Researcher: A tryptophan in a helix near the amino terminus stands out at this site, among other aromatic residues and several loops. The target is a HIT domain-containing protein from Actinomycetes, possibly a single domain of it.

Target sequence: MTETDPSCWFCSDTVRTDPPPGGWLYADDLWRVGHTPAAYSVAGTTILELRRHAADEQAMTPEERASLGTITARLLAAVTEATGCDRVYRWATMDAYAHFHLWLIPWWQTSATRGPRYLMDSVNGPGATPEEALATAGRLRSALEVQG

Starting minibinder: HYSARFGPMLEVSEETERLVERLLEAVEAGDAERFKEALRELFEANGFYPDFPIVADHDDKSEATRQRLIEELRQLLADLREELAR

Predicted structure:
């Protein structure tokens, strides 16, 4: 069952027309994965999003819940390989949008901050150049293909 | 008065109107840094955290997508002004 909400940006083919930098990194019947826009966060930041309009694991089907662990593990490995990061931070709020999406943000031991401060510094900072985002997206796609 | 890009989380207020106007000005100027700063301020003023969909089209835009964002912000601004005038 594919549920959509016409008022939801994640569901809207008429508002959301451009693909992520470098295109979708992964897509199947349940999930899509894309690199964030270049200026939004550090290079290698990705969003794992559910295809169906559902807010979180409470609303997911058993198949969606079971596959979430597997796709997340693959994505963690791919982000680590593509960026050389020391940790991948994950957060999800669904505060502005009640459609499941999980931020994955790479963190390096050389970063000036950590924890919640690093997450906010990353999205409030200068982000990446378009060239860095595109190059990193290519490495992510390659890493996801090898691991899948 | 919903925008798929901003959702129902935006309050109808003079501060929100001013911040949406600043977003529009930044997009019209092609100034991605100004756009991100205005977006951050809009999030903070409305009590919610930054979220991916709002920025996506500006940084990776085709010209058609940039023009769509401009039209969406103009419509949002007009809607906010109409509500505030009531």
């Amino acid at each position: 069952m594919t549920e959509t909400d016409p008022s939801c940006w994640f569901c809207s083919d008429t508002v959301r027309t451009d693909p992520p930098p470098g295109g979708w990194l992964y897509a199947d019947d349940l999930w899509r994965v894309g690199h964030t826009p270049a200026a939004y966060s550090v290079a290698g930041t990705t969003i794992l999003e559910l295809r169906r309009h559902a807010a979180d694991e409470q609303a997911m089907t058993p198949e969606e819940r079971a596959s979430l662990g597997t796709i997340t593990a693959r994505l963690l490995a791919a982000v680590t390989e593509a960026t050389g990061c020391d940790r991948v931070y994950r957060w999800a709020t669904m505060d502005a949008y009640a459609h499941f999406h999980l931020w994955l943000i790479p963190w390096w031991q050389t970063s000036a901050t950590r924890g919640p401060r690093y997450l906010m510094d990353s999205v409030n900072g200068p982000g990446a150049t378009p060239e860095e985002a595109l190059a990193t997206a290519g490495r992510l796609r390659s890493a996801l293909e090898v691991q899948g | 008065h919903y925008s798929a890009r901003f959702g129902p989380m935006l309050e109808v207020s003079e501060e929100t109107e001013r911040l949406v106007e600043r977003l529009l000005e930044a997009v019209e100027a092609g100034d991605a840094e100004r756009f991100k700063e205005a977006l951050r301020e809009l999030f903070e003023a409305n009590g919610f955290y930054p979220d991916f969909p709002i920025v996506a089209d500006h940084d990776d835009k085709s010209e058609a997508t940039r023009q769509r964002l401009i039209e969406e912000l103009r419509q949002l601004l007009a809607d906010l002004r109409e509500e505030l005038a009531r």

What kind of evidence do we have?

Modeller: All structures and effects come from computational assessment of the interface, with no experiments. The starting design has no reliable pose. Each mutant is compared with the template, meaning the best design so far.

Researcher: What happens with phenylalanine 52 to tyrosine, in the binder's third helix, and aspartate 60 to asparagine, in the following loop?

Modeller: Predicted affinity is higher, and this becomes the template. Tyr52 grazes the target's Tyr40, while Asn60 brushes its loop from Asp18 to Pro21. Removing a negative charge near Asp18 may help, but such light contacts explain little.

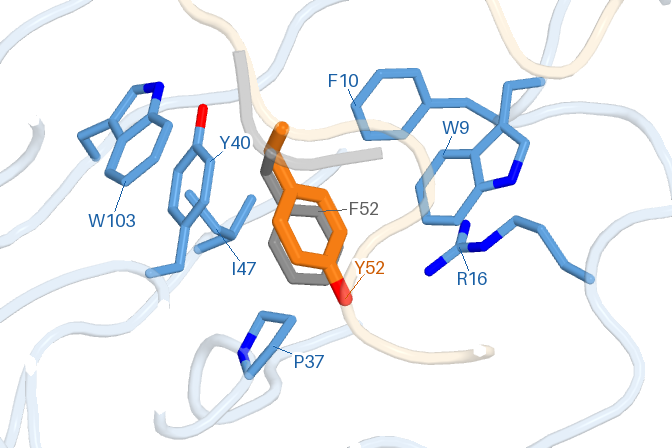
Phenylalanine 52 to tyrosine near target Trp9, Phe10 and Tyr40, with the old side chain gray, the new one orange and target residues blue. Each close-up shows one of several predicted models, with close polar atoms joined by dashes; the text counts only contacts that most of the models share.

Researcher: And tyrosine 49 to glutamine with proline 50 to serine, in the loop before that helix?

Modeller: Predicted affinity is much lower, and no dependable pose remains. Tyr49 rests on the target's Met120 in the template, whereas Pro50 has no lasting contact. Losing either the aromatic surface or proline's stiffness could be responsible.

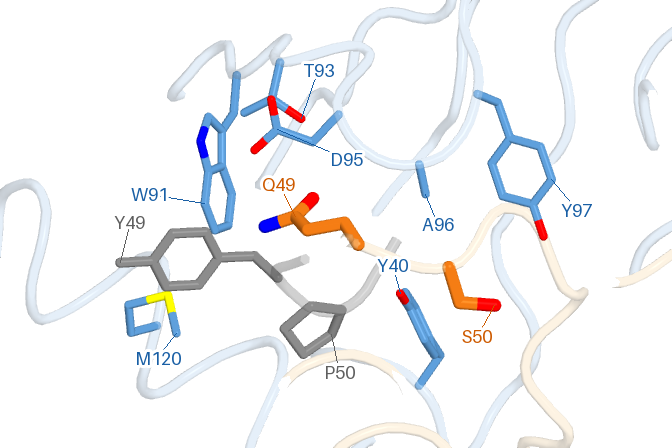
Tyrosine 49 to glutamine and proline 50 to serine, overlaid on the template pose near target Trp91 and Met120.

Researcher: What about proline 50 to valine with isoleucine 54 to lysine, in the third helix?

Modeller: The mutant has far lower predicted affinity and cannot be placed reliably. Ile54 lies against the target's Trp9, so lysine puts a charge at a hydrophobic contact. Replacing proline may also loosen the loop.

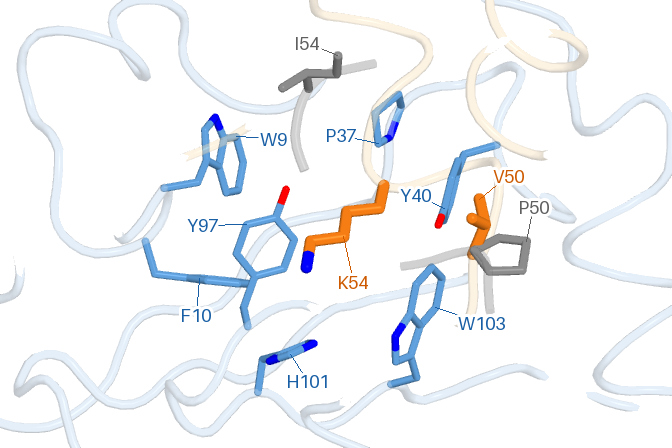
Isoleucine 54 to lysine and proline 50 to valine, overlaid on the template pose near target Trp9 and Tyr40.

Researcher: Tyrosine 49 to tryptophan, together with tyrosine 52 to aspartate?

Modeller: Predicted affinity is far lower, and the pose becomes uncertain. Tryptophan may be too bulky where Tyr49 meets the target's Met120, and aspartate swaps a ring for a charge near its Tyr40.

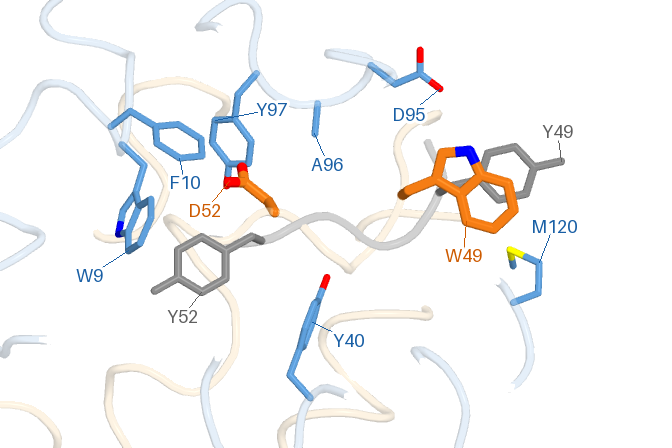
Tyrosine 52 to aspartate and tyrosine 49 to tryptophan, overlaid on the template pose near target Tyr40 and Met120.

Researcher: How about phenylalanine 48 to methionine, in the same loop, with aspartate 59 to glutamate, in the third helix?

Modeller: Predicted affinity is much higher, so both substitutions enter the template. Phe48 sits against the target's Asp95 and Ala96, but Met48 has no persistent partner. Glu59 keeps a hydrogen bond to the backbone of target Ala39 and gives up the one to Ala38.

The pose shifts. Binder Tyr49 now packs against Trp91 and hydrogen-bonds to Thr93, Met9 replaces Phe43 against target Tyr97, and binder Asp57 no longer crowds the like charge of target Asp18. This reseating probably explains the gain, though neither substitution can be credited alone.

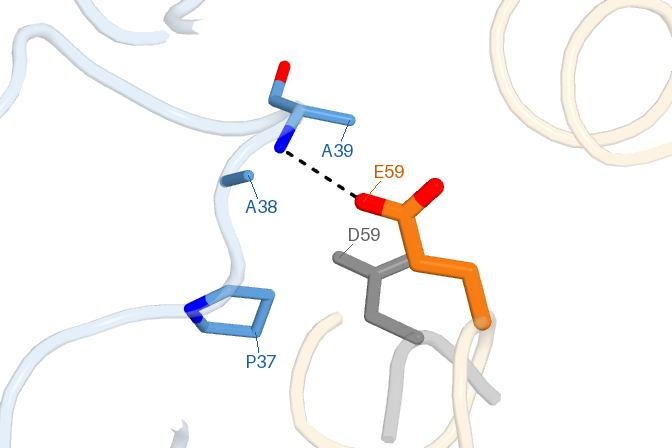
Aspartate 59 to glutamate beside target Pro37, Ala38 and Ala39.

Researcher: What follows from alanine 4 to arginine, in the binder's opening loop, with aspartate 57 to glutamate, in the third helix?

Modeller: Predicted affinity is markedly lower. Ala4 only skims the target's Ser7 and Tyr97, while Arg4 presses on Ser7. Glu57 turns a faint touch on target Trp9 into packing and a hydrogen bond. Binder His58 loses its hydrogen bond to Tyr40, but the contacts hardly account for so large a drop.

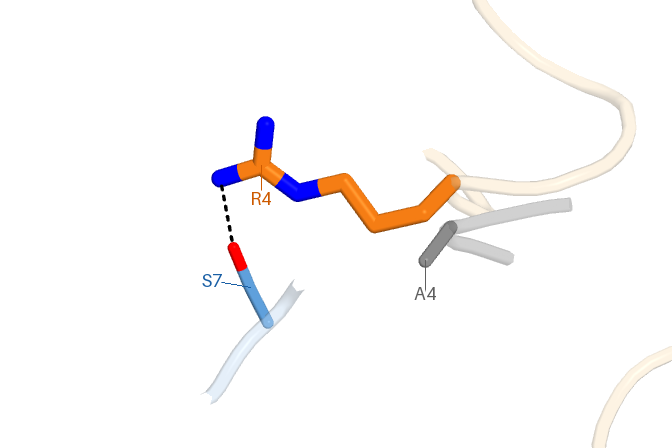
Alanine 4 to arginine beside target Ser7.

Researcher: And alanine 4 to arginine with threonine 16 to asparagine, in the first helix?

Modeller: This mutant's predicted affinity is lower. Binder position 16 has no stable target contact with either side chain. Arg4 again meets Ser7, while binder Arg5 leaves Trp9 and Met9 leaves Ala96 and Tyr97. The long arginine may disturb its own loop.

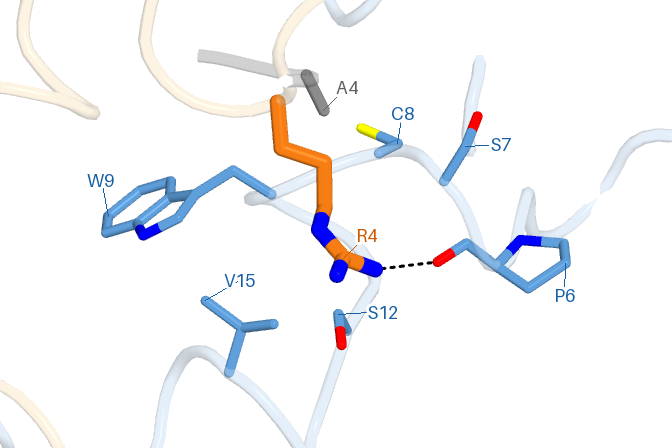
Alanine 4 to arginine near target Ser7, Cys8 and Trp9.

Researcher: What does tyrosine 52 to phenylalanine do, paired with lysine 61 to histidine in the loop after the third helix?

Modeller: It gives much lower predicted affinity. In this template Tyr52 nestles among the target's Trp9, Phe10, Pro37, Ile47 and Trp103, yet Phe52 merely grazes Tyr40. That suggests the hydroxyl helps seat the ring. However, His61 also trades lysine's packing on target Asp18 and its bond to the Pro19 backbone for a hydrogen bond to Asp18.

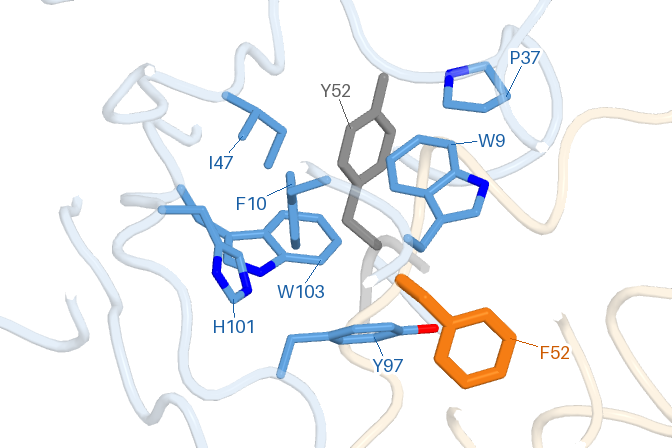
Tyrosine 52 to phenylalanine among target Trp9, Phe10, Pro37, Ile47 and Trp103.

Researcher: Valine 55 to leucine in the third helix, with threonine 65 to asparagine in the fourth?

Modeller: Predicted affinity is far lower, with no trustworthy pose. Val55 fits against the target's Pro37 and Tyr40, where leucine may be too long. Asparagine might also fail to reproduce the hydrogen bond from Thr65 to target Asp18.

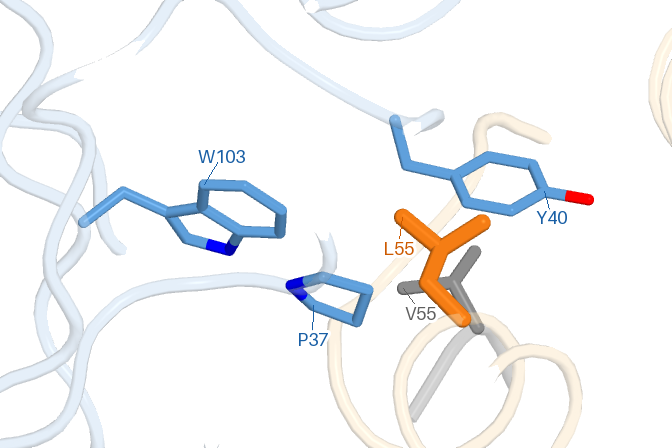
Valine 55 to leucine near target Pro37, Tyr40 and Trp103.

Researcher: What about lysine 36 to arginine, in the second helix, with tyrosine 49 to isoleucine?

Modeller: Predicted affinity is considerably lower, and the pose moves. Lys36 hydrogen-bonds to the backbone of target Ala39 and Gly125 and leans on Tyr40, whereas Arg36 scarcely reaches Ala39. Ile49 keeps Trp91 but loses Met120 and Thr93, having neither a ring nor a hydroxyl. New contacts with target Asn124 and Ala96 apparently do not compensate.

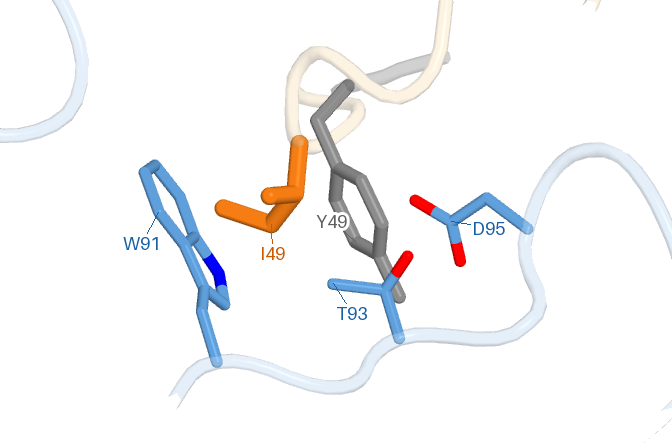
Tyrosine 49 to isoleucine near target Trp91, Thr93 and Asp95, with the template overlaid on the new pose.

Researcher: And lysine 36 to arginine with proline 53 to alanine, in the third helix?

Modeller: Predicted affinity is much lower here too, and no clear pose emerges. Pro53 nests against the target's Trp9, Phe10 and Tyr97, and alanine offers those rings less surface. Arginine's broad tip may also fit poorly among the backbone groups that hold lysine.

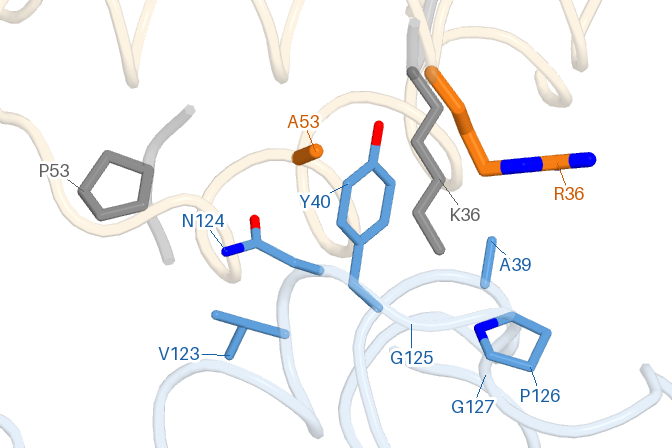
Lysine 36 to arginine and proline 53 to alanine, overlaid on the template pose near target Ala39, Tyr40 and Gly125.

Researcher: How does tyrosine 49 to histidine fare with aspartate 51 to alanine, in the same loop?

Modeller: Its predicted affinity is far lower, and the placement is unreliable. Asp51 packs against target Tyr97 and His101 and hydrogen-bonds to His101 and Trp103, bonds that alanine's side chain cannot make. Histidine is probably too short to span Trp91, Thr93 and Met120 as tyrosine does.

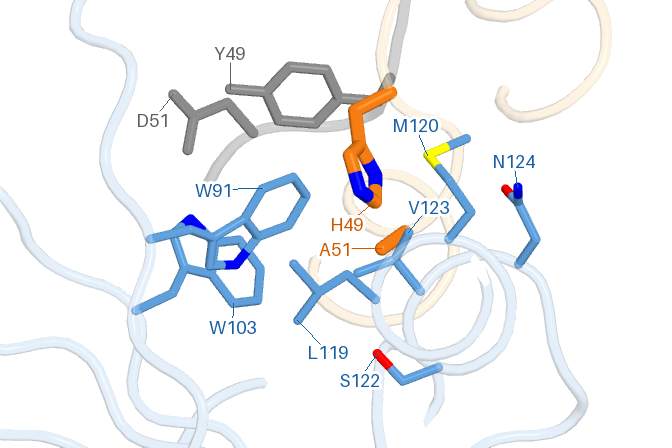
Tyrosine 49 to histidine and aspartate 51 to alanine, overlaid on the template pose near target Trp91, Trp103 and Met120.

Researcher: What about threonine 16 to asparagine combined with aspartate 57 to glutamate?

Modeller: Predicted affinity is higher, making this the template. Asp57 only brushes target Trp9, but the longer Glu57 hydrogen-bonds to it and packs against Trp9 and Val15. Binder Asn16 still has no lasting target contact. Lys36 gains bonds to the backbone of target Tyr40 and Val123, although binder Arg5 and Met9 lose some contacts. Both substitutions fare badly alongside Arg4, which points to that arginine as the earlier liability.

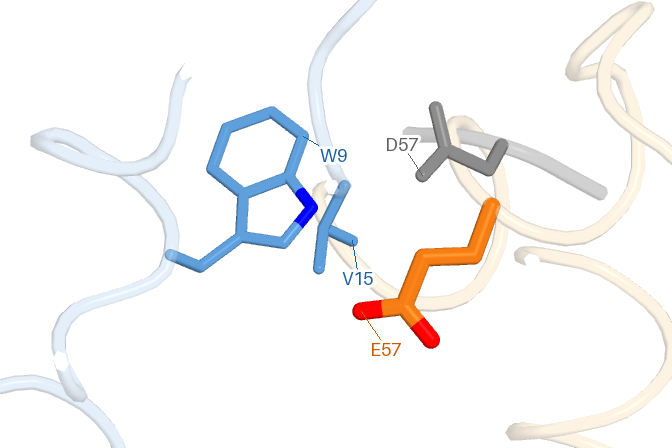
Aspartate 57 to glutamate beside target Trp9 and Val15.

Researcher: Glutamate 44 to lysine, in the second helix, with tyrosine 49 to methionine?

Modeller: Predicted affinity is substantially lower, without a credible pose. Glu44 rests on target Asn124, and lysine reverses its charge. Tyr49 in this template hydrogen-bonds to both Thr93 and Asp95, which methionine is unlikely to imitate.

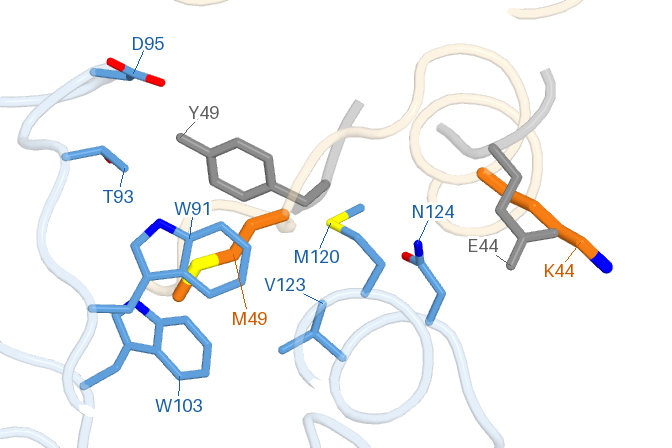
Tyrosine 49 to methionine and glutamate 44 to lysine near target Thr93, Asp95 and Asn124.

Researcher: And tyrosine 52 to histidine with valine 55 to isoleucine?

Modeller: For this mutant, predicted affinity is far lower and the pose is unresolved. Tyr52 now fills a largely hydrophobic pocket and hydrogen-bonds to the target's Arg16 and Glu49, which histidine probably cannot reach. Isoleucine may also crowd target Pro37, Ala39 and Tyr40.

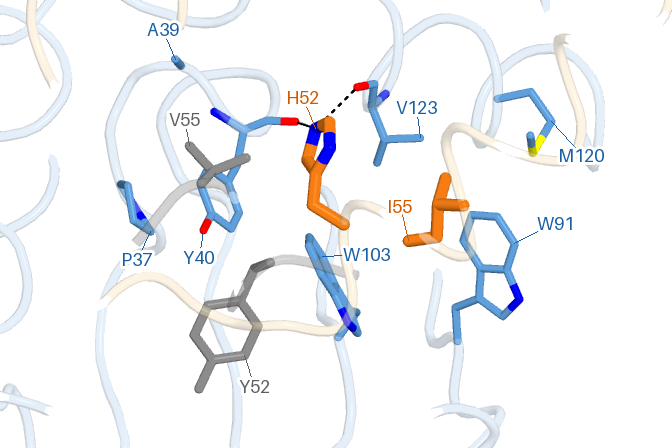
Tyrosine 52 to histidine and valine 55 to isoleucine near target Pro37, Ala39 and Tyr40.

Researcher: What happens with glutamate 44 to histidine and tyrosine 52 to leucine?

Modeller: Predicted affinity is much lower, and the binder adopts a different pose. Position 44 leaves target Asn124 to pack on Val15 and hydrogen-bond to Tyr97. Leu52 meets only Tyr40 and Trp103, without tyrosine's hydrogen bonds, so hydrophobic bulk alone seems insufficient.

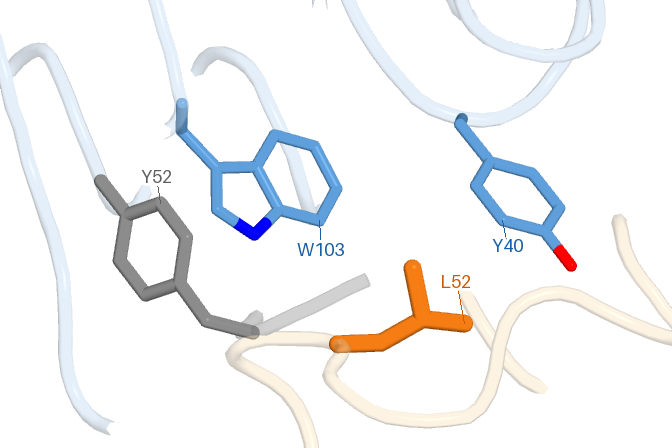
Tyrosine 52 to leucine near target Tyr40 and Trp103, with the template overlaid on the new pose.

Researcher: Which design is best overall?

Modeller: The one carrying Asn16, Met48, Tyr52, Glu57, Glu59 and Asn60. Its predicted affinity is far higher than the starting design's, and its interface is modelled with confidence.

Final sequence: HYSARFGPMLEVSEENERLVERLLEAVEAGDAERFKEALRELFEANGMYPDYPIVAEHENKSEATRQRLIEELRQLLADLREELAR

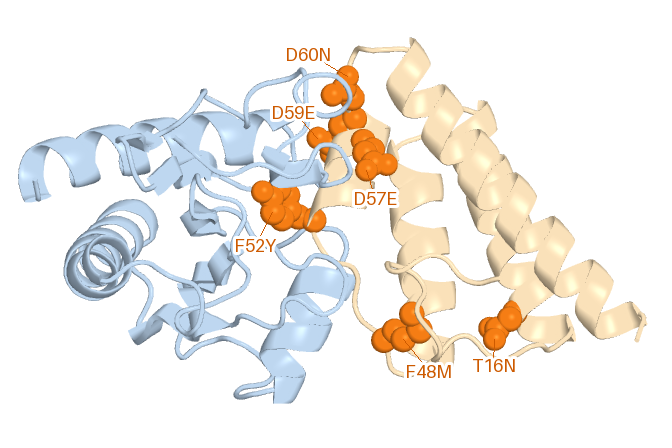
The final complex, with the target pale blue, the binder pale orange and side chains differing from the start as orange spheres.

Researcher: What does this target want from a binder?

Modeller: The predictions favor two tyrosines that combine packing with hydrogen bonding. Binder Tyr52 sits among target Trp9, Phe10, Pro37 and Ile47 and reaches Arg16 and Glu49. Binder Tyr49 covers Trp91 and Met120 and reaches Thr93 and Asp95.

Around them, the models favor aspartate at 51 for target His101, proline at 53 for the aromatic cluster, compact valine at 55 for Pro37 and Tyr40, and lysine at 36 for the loop backbones. Glutamates at 57 and 59 suit Trp9 and the Ala39 backbone, with neutral asparagine at 60 beside Asp18.

They argue against replacing either tyrosine, enlarging Val55, or placing arginine at 4 or 36. Since the substitutions come in pairs, each individual preference remains an inference.